# Designing an antibody Fv against sulfur carrier protein ThiS

This site on ThiS poses a mixed chemical problem. Small hydrophobic side chains lie among acidic and basic ones, beside a glycine-rich tail that offers little but backbone. A binder must fit this surface while compensating for the water it strips from polar groups.

Target sequence: MKILVNGAETAIPEAATIAHVLDLLEFKGRFAVEINGEIIARSQYAHHHLAADDRVEVVRAIGGG

Starting Fv: VH: EVQLVESGGGLVQPGGSLRLSCAASGFTSSWWGINWVRQAPGKGLEWVGEIFVIDGDETTHYAESVKGRFTISRDDSKNSLYLQMNSLKTEDTAVYYCARDGFTRMSRRNQPLENYPWGQGTTVTVSS VL: DIVMTQTPLSLSVTPGQPASISCKSSQSLVYSNGHTLLNWVLQKPGQSPQRLIYEVSNRFSGVPDRFSGSGSGTDFTLKISRVEAEDVGVYYCMQDLDDITFGQGTKLEIK

Backbone model:
């Protein structure tokens, strides 16, 4: 299925979780995840299944500002 | 608007402990990050550690020079962070600042980030 | 830790003249999304640090356009096109790819 990650179309397995996508795309460090404009708690990353056409934004923290 | 105020600095002997506070007012978001940065007299900036909170879930990280001695904690009811400093050494003498993280979105890169001010700092002096 | 090395450590500039500060990192600052996580901070005399530039070349809101950043990978430059008296202070590069580290600072003075 296809989703948007940071505005780019990304093919992912059916029923993939947020954690799977973060791992596949190698996102590390200080970030938050928004799904369709809504912040998702880190405790939910392993349990939140993505749906087709979900808009995923990996929001990167800028240290010192 | 977000404002950060550090407090709790003072004079302490080597081996002692001190707890700094970073009061954060004006937060409206369920997610945020705060860094502690210190500056020894006449020296440059040195990162101490961070706390990063997303919807109640938190992570902390520390510089190697303070790991095991310093602990960052929070009190949500007071919108406050604490830096607990134990086993203090003379090289921990510094002004301690707290500073809020900014955040970038790839899909919205055409807007400048808001320039959140650092706190004014609180002075810790470790000497005998 | 990622080591950040600044040159020069101090410089004196006639008002209205350009200034340039170099920063080198001990390893690449490129993040997995292709962004380079190099920032610039200014500390004016007697003040708390303030942010100037994030991700190599982006000015924070309110930063004058005479400040510009450039570079890639491990080599970075902060330029001030026309130095003003209010620009005096210590300039730090800093990375936030991993645990934050700062350069040693570059003291800018007016002569």
């Amino acid at each position: 299925m296809k989703i948007l990650v940071n505005g780019a179309e990304t093919a992912i397995p059916e029923a993939a979780t947020i954690a799977h996508v973060l791992d596949l795309l190698e996102f590390k460090g200080r970030f938050a995840v928004e799904i369709n404009g809504e912040i998702i708690a880190r405790s939910q990353y392993a349990h939140h299944h993505l749906a087709a056409d979900d808009r995923v934004e990996v929001v990167r923290a800028i240290g010192g500002g | 608007e977000v404002q950060l105020v550090e407090s709790g600095g003072g004079l302490v002997q080597p081996g002692g402990s001190l707890r700094l506070s970073c009061a954060a007012s004006g937060f409206t978001s369920s997610w945020w990050g705060i860094n502690w940065v210190r500056q020894a007299p006449g020296k440059g900036l040195e990162w101490v550690g961070e706390i990063f909170v997303i919807d109640g879930d938190e992570t902390t990280h520390y510089a190697e020079s303070v790991k095991g001695r310093f602990t960052i904690s929070r009190d949500d009811s007071k919108n406050s962070l604490y830096l607990q400093m134990n086993s203090l050494k003379t090289e921990d003498t510094a002004v301690y600042y707290c500073a809020r993280d900014g955040f970038t979105r790839m899909s919205r890169r055409n807007q400048p980030l808001e320039n959140y001010p650092w706190g004014q700092g609180t002075t810790v002096t470790v000497s005998s | 830790d990622i080591v950040m090395t600044q040159t020069p450590l101090s410089l004196s500039v006639t008002p209205g003249q350009p200034a340039s500060i170099s920063c080198k990192s001990s390893q690449s600052l490129v993040y997995s999304n292709g962004h380079t996580l190099l920032n610039w901070v200014l500390q004016k005399p007697g003040q708390s640090p303030q942010r100037l530039i994030y991700e190599v070349s982006n000015r924070f809101s309110g930063v004058p356009d005479r400040f510009s950043g450039s570079g890639s990978g491990t080599d970075f430059t902060l330029k001030i096109s026309r130095v003003e008296a209010e620009d005096v202070g210590v300039y730090y590069c800093m990375q936030d790819l991993d645990d934050i580290t700062f350069g040693q600072g570059t003291k800018l003075e007016i002569k």

Numbering runs sequentially along each chain, not by an antibody scheme. Every structure and binding outcome here is a computed prediction, not a measurement. Each mutant is made from, and compared with, the template: the best design so far.

## Heavy-chain L to I at position 113, light-chain Y to H at position 31

Problem: Is predicted binding better after these substitutions, or not?

Solution: Not better; about unchanged, so the template stays. Either heavy-chain residue touches target I62. Light-chain H31 keeps tyrosine's contact with target F27 and hydrogen bond to the K28 backbone, but loses packing against K28 and R60. The smaller ring seems adequate in this pairing.

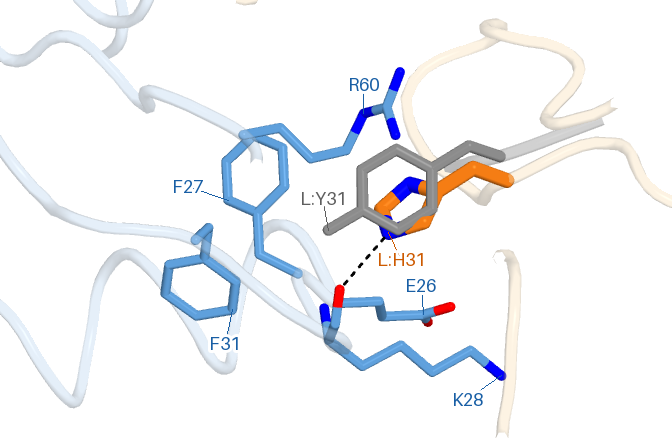
Light-chain Y to H at position 31 (old side chain gray, new orange), with target F27, K28 and R60 (blue). In every panel, a dashed line is a polar contact in that particular model; the text goes by what most predictions agree on, which may be fewer bonds.

## Light-chain N to D at position 33

Problem: Is modelled binding enhanced in the light-chain D33 mutant?

Solution: Yes, enhanced, and this becomes the template. Asparagine only grazes target F27, whereas aspartate forms a salt bridge with target R60. Light-chain E55 gains a bridge to R60 too, so charge pairing around this arginine probably explains the gain.

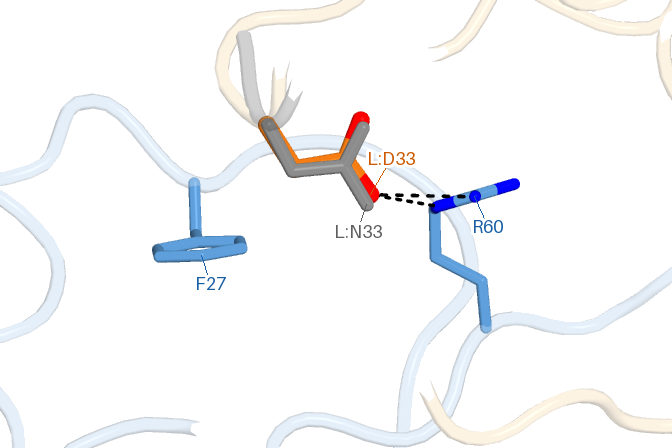
Light-chain N to D at position 33, with target F27 and R60.

## Light-chain D to W at position 96

Problem: Does tryptophan here compromise predicted binding?

Solution: Yes, it does, and the template stays. Aspartate makes a salt bridge with target R30 and a hydrogen bond to the G63 backbone. Tryptophan trades both for packing against target A61, I62 and G63, apparently a poor exchange.

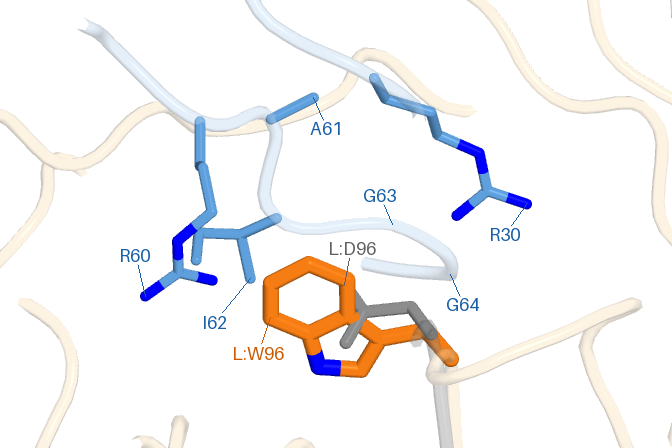
Light-chain D to W at position 96, with target R30, A61, I62 and G63.

## Light-chain S to D at position 32

Problem: What does this substitution do to computed affinity?

Solution: It lowers it, so serine stays. Serine touches target E26 and hydrogen-bonds to its backbone. The mutant cannot be placed reliably, so repulsion between aspartate and E26 is only a plausible explanation.

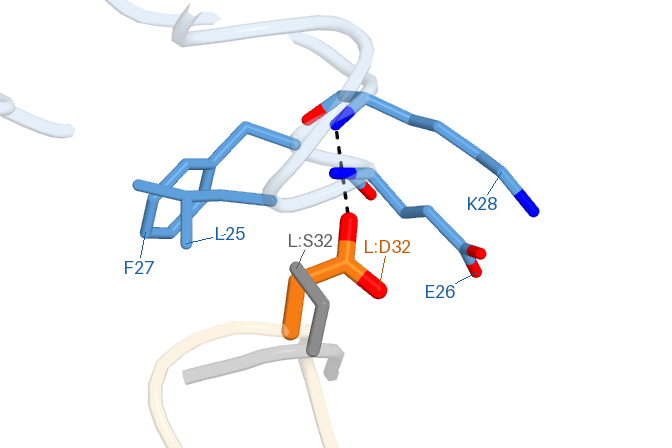
Light-chain S to D at position 32, with target L25, E26 and F27.

## Heavy-chain M to T at position 106

Problem: Does threonine here improve predicted binding?

Solution: No, it is roughly neutral and is not kept. Methionine rests against target N6, while threonine instead hydrogen-bonds through its backbone to target E57. The loss and gain may cancel.

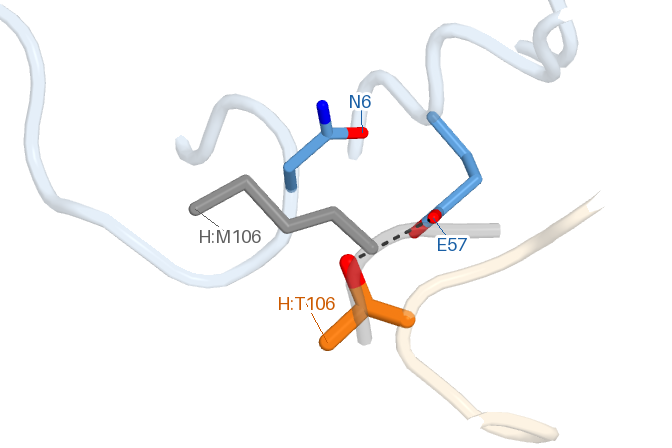
Heavy-chain M to T at position 106, with target N6 and E57.

## Heavy-chain I to V at position 54

Problem: Is this mutant expected to bind more or less avidly?

Solution: Apparently neither, and the template stays. Valine is one carbon smaller but still reaches target A32 and R42, which suggests that the extra carbon contributes little.

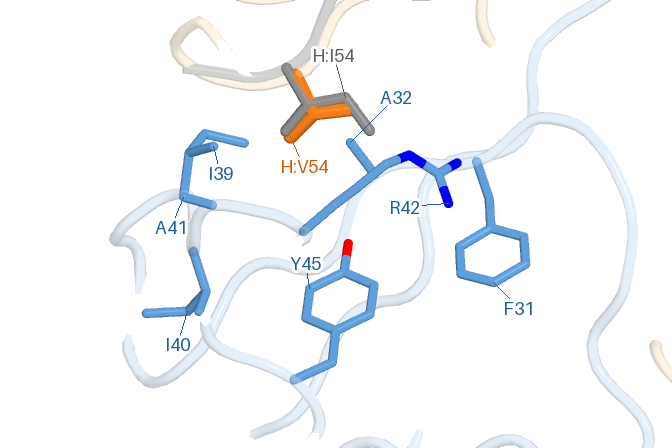
Heavy-chain I to V at position 54, with target A32 and R42.

## Heavy-chain E to R at position 50, light-chain L to Y at position 37

Problem: Is predicted binding better after this pair, or not?

Solution: It is far worse, and neither is kept. In the template, heavy-chain E50 forms a salt bridge with target R30, and light-chain L37 touches target R60. The mutant yields no trustworthy structure. Arginine may repel R30, and tyrosine may crowd R60, but their effects cannot be separated.

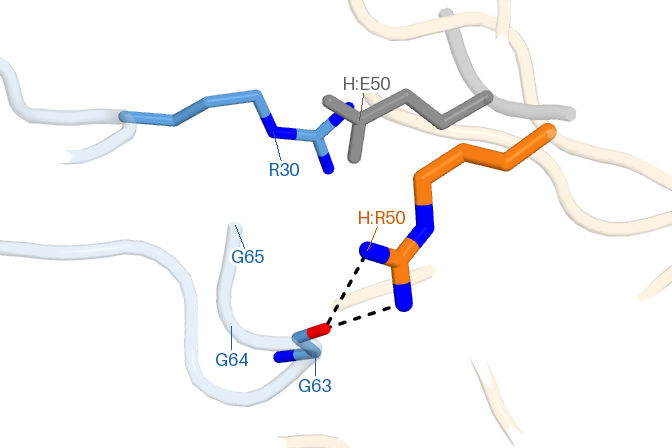
Heavy-chain E to R at position 50, with target R30 and G63 to G65.

## Heavy-chain G to S at position 102 and T to R at position 104

Problem: Is modelled binding enhanced in this double mutant?

Solution: No, it is essentially unaltered, so the template stays. Positions 102 and 104 keep their backbone hydrogen bonds to target I62 and R60, respectively. These bonds need no particular side chain, which may explain the tolerance even though the new arginine brings positive charge near R60.

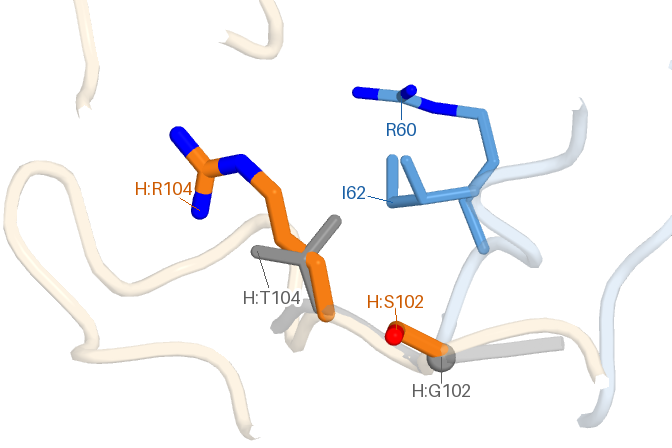
Heavy-chain G to S at position 102 and T to R at position 104, with target R60 and I62.

## Heavy-chain D to L at position 55

Problem: Does leucine here compromise predicted binding?

Solution: No, it is an improvement and joins the template. Aspartate touches only target A41, while leucine also reaches I39, suggesting that this patch prefers a nonpolar partner. Nearby, heavy-chain D57 rearranges its hydrogen bonds and gains a salt bridge with target R42, which may also help.

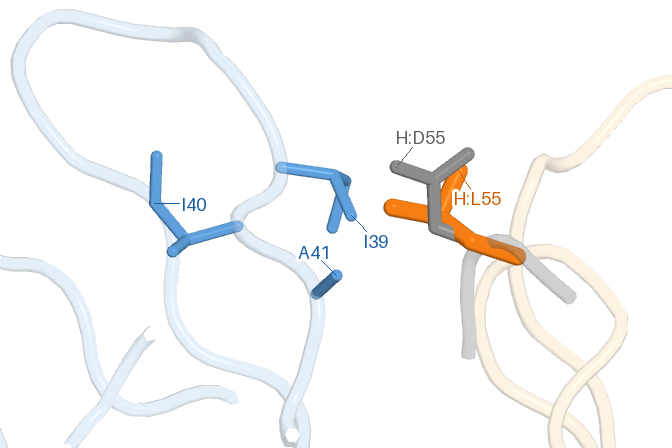
Heavy-chain D to L at position 55, with target I39, I40 and A41.

## Heavy-chain F to Y at position 52

Problem: What does the added hydroxyl do to computed affinity?

Solution: It lowers it, so phenylalanine stays. The ring still touches target R30 but exchanges F31 for A61. Two salt bridges disappear: heavy-chain D101 with target R30, and heavy-chain D57 with target R42. The hydroxyl seems to disturb its charged neighbours.

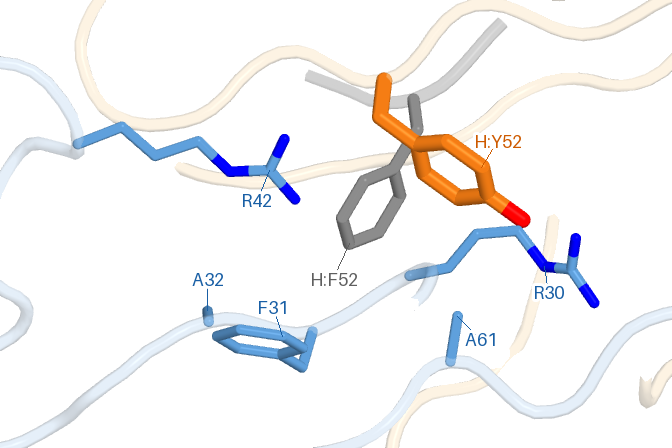
Heavy-chain F to Y at position 52, with target R30, F31, R42 and A61.

## Heavy-chain R to Y at position 105, light-chain Y to S at position 31

Problem: Do these substitutions improve predicted binding?

Solution: No, they make it worse and are dropped. Heavy-chain Y105 replaces a salt bridge to target E34 with a hydrogen bond. Light-chain S31 hydrogen-bonds to target R60 but gives up the ring's packing against F27, K28 and R60, along with the bond to the K28 backbone. Either substitution could be responsible.

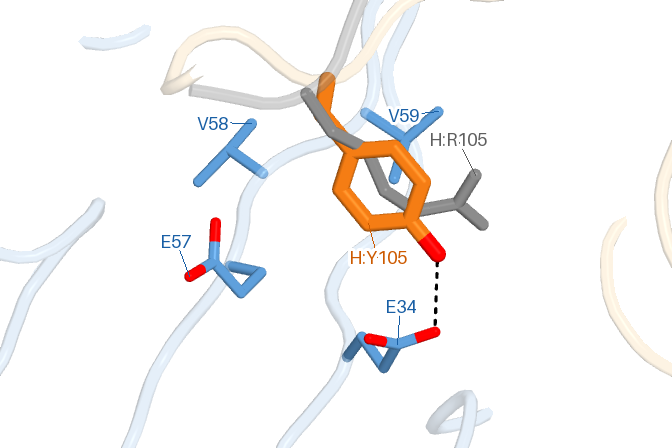
Heavy-chain R to Y at position 105, with target E34, E57 and V59.

## Heavy-chain I to V at position 54 and D to L at position 101

Problem: Is this double mutant expected to bind more or less avidly?

Solution: Far less avidly, it seems, and the template stays. The mutant's contacts are too uncertain to read. Heavy-chain V54 alone is neutral on an earlier template, so suspicion falls on L101, which cannot make aspartate's salt bridge with target R30.

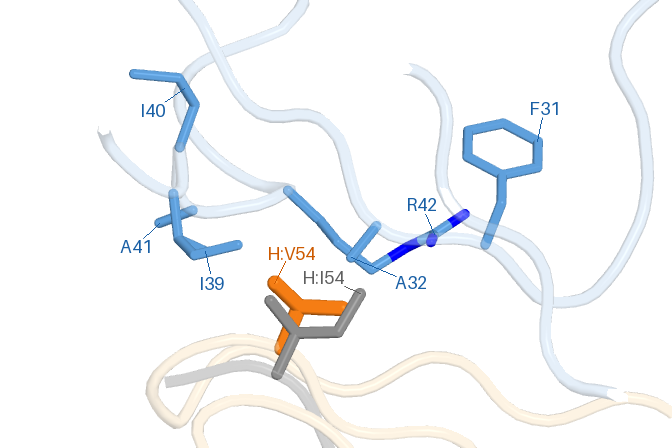
Heavy-chain I to V at position 54, with target A32, I39 and R42.

## Heavy-chain W to Y at position 31 and M to H at position 106

Problem: Is predicted binding better after these substitutions, or not?

Solution: Better, yes, and both join the template. Heavy-chain Y31 covers target A32, I39 and V59, as tryptophan does. Heavy-chain H106 retains methionine's contacts, reaches target G7 and hydrogen-bonds to the N6 backbone. Those additions may help, but neither substitution is tested alone.

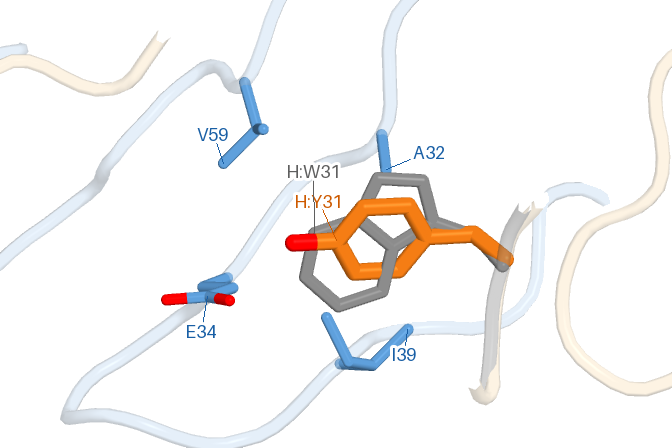
Heavy-chain W to Y at position 31, with target A32, I39 and V59.

## Light-chain D to Y at position 33

Problem: Is modelled binding enhanced in the light-chain Y33 mutant?

Solution: No, it is essentially unaltered, so aspartate stays. Target R60 loses its salt bridges with light-chain D33 and E55. Tyrosine instead lies against target V5, N6 and F27 and hydrogen-bonds to the V5 backbone, apparently an even trade.

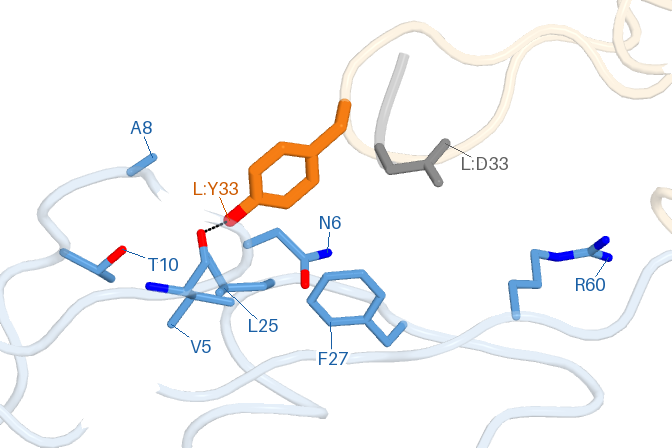
Light-chain D to Y at position 33, with target V5, N6, F27 and R60.

## Heavy-chain G to S at position 102

Problem: Does this substitution alone compromise predicted binding?

Solution: No, the mutant about matches the template, which stays. The backbone hydrogen bond to target I62 persists and no other contact changes, so there seems to be room for a small side chain.

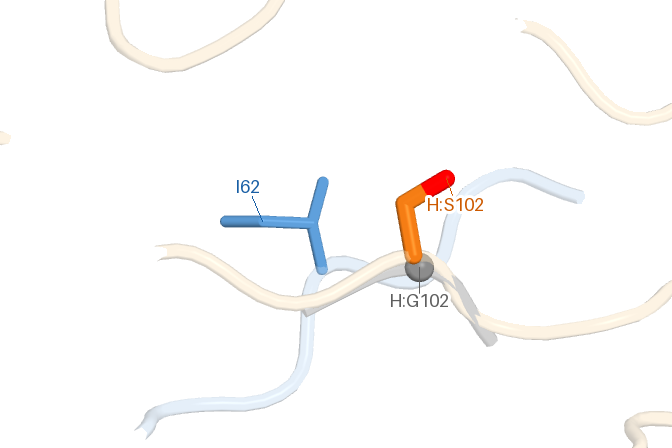
Heavy-chain G to S at position 102, with target I62.

## Heavy-chain R to Y at position 105

Problem: What does this substitution alone do to computed affinity?

Solution: It leaves it about unchanged, and arginine stays. Tyrosine keeps contact with target V59 but loses E57 and the E34 salt bridge. Heavy-chain Y31 gains a hydrogen bond to target E34, perhaps compensating. This points toward light-chain S31 as the liability in the earlier pairing, although that template lacks heavy-chain Y31.

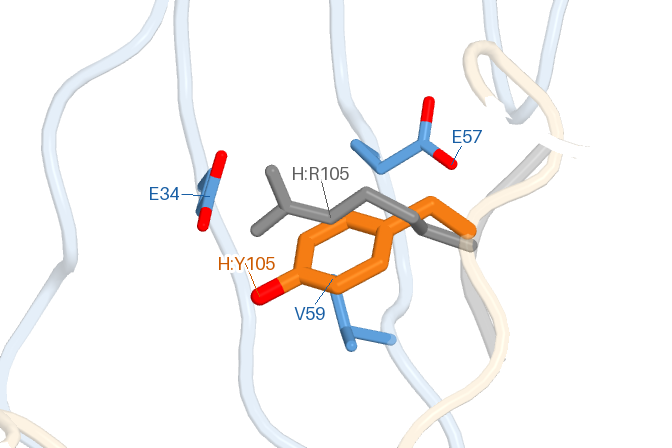
Heavy-chain R to Y at position 105, with target E34, E57 and V59.

## Heavy-chain F to Y at position 103, light-chain Y to N at position 31

Problem: Does this pair improve predicted binding?

Solution: No, it makes it worse, and the template stays. Heavy-chain Y103 preserves the packing against target V59 and A61. Light-chain N31 loses target F27 and K28 and only brushes R60. The missing ring is the likelier cause, though the added hydroxyl cannot be excluded.

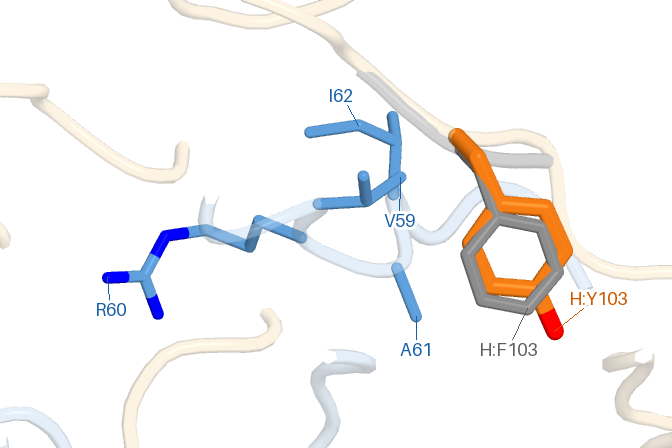
Heavy-chain F to Y at position 103, with target V59 and A61.

## The resulting design

The best design carries light-chain D33 and heavy-chain Y31, L55 and H106. Its predicted binding is far better than that of the starting Fv, and its interface is modelled with moderate confidence.

Its sequence: VH: EVQLVESGGGLVQPGGSLRLSCAASGFTSSYWGINWVRQAPGKGLEWVGEIFVILGDETTHYAESVKGRFTISRDDSKNSLYLQMNSLKTEDTAVYYCARDGFTRHSRRNQPLENYPWGQGTTVTVSS VL: DIVMTQTPLSLSVTPGQPASISCKSSQSLVYSDGHTLLNWVLQKPGQSPQRLIYEVSNRFSGVPDRFSGSGSGTDFTLKISRVEAEDVGVYYCMQDLDDITFGQGTKLEIK

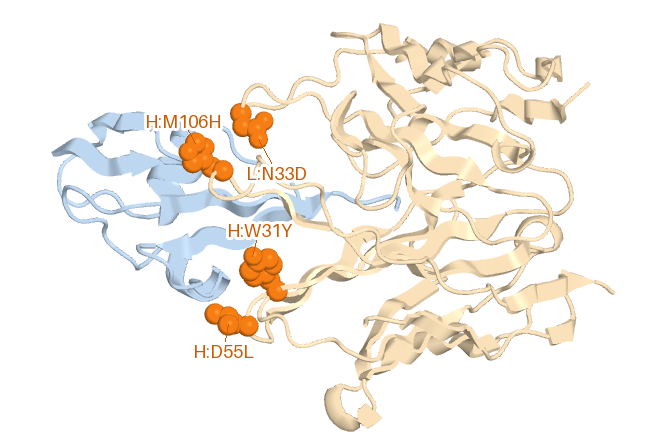
The whole complex, with the target pale blue, the binder pale orange and side chains that differ from the start as orange spheres.

## What this target wants

The predictions favor acidic partners for the target's arginines. Heavy-chain E50 and D101 and light-chain D96 surround target R30, and heavy-chain D57 meets target R42. Light-chain D33 and E55 pair with target R60, although tyrosine at light-chain 33 does about as well through other contacts.

They also favor leucine at heavy-chain 55 against target I39 and A41, phenylalanine at heavy-chain 52, and probably a hydrogen-bonding ring at light-chain 31. Heavy-chain Y31 and H106 are favored as a pair. Heavy-chain 102 and 104 hold the target strand through backbone bonds and tolerate the side chains tried.

Avoid removing the acids around target R30, adding a hydroxyl at heavy-chain 52, placing an acid at light-chain 32 beside target E26 and, probably, shrinking light-chain 31 to a small polar residue.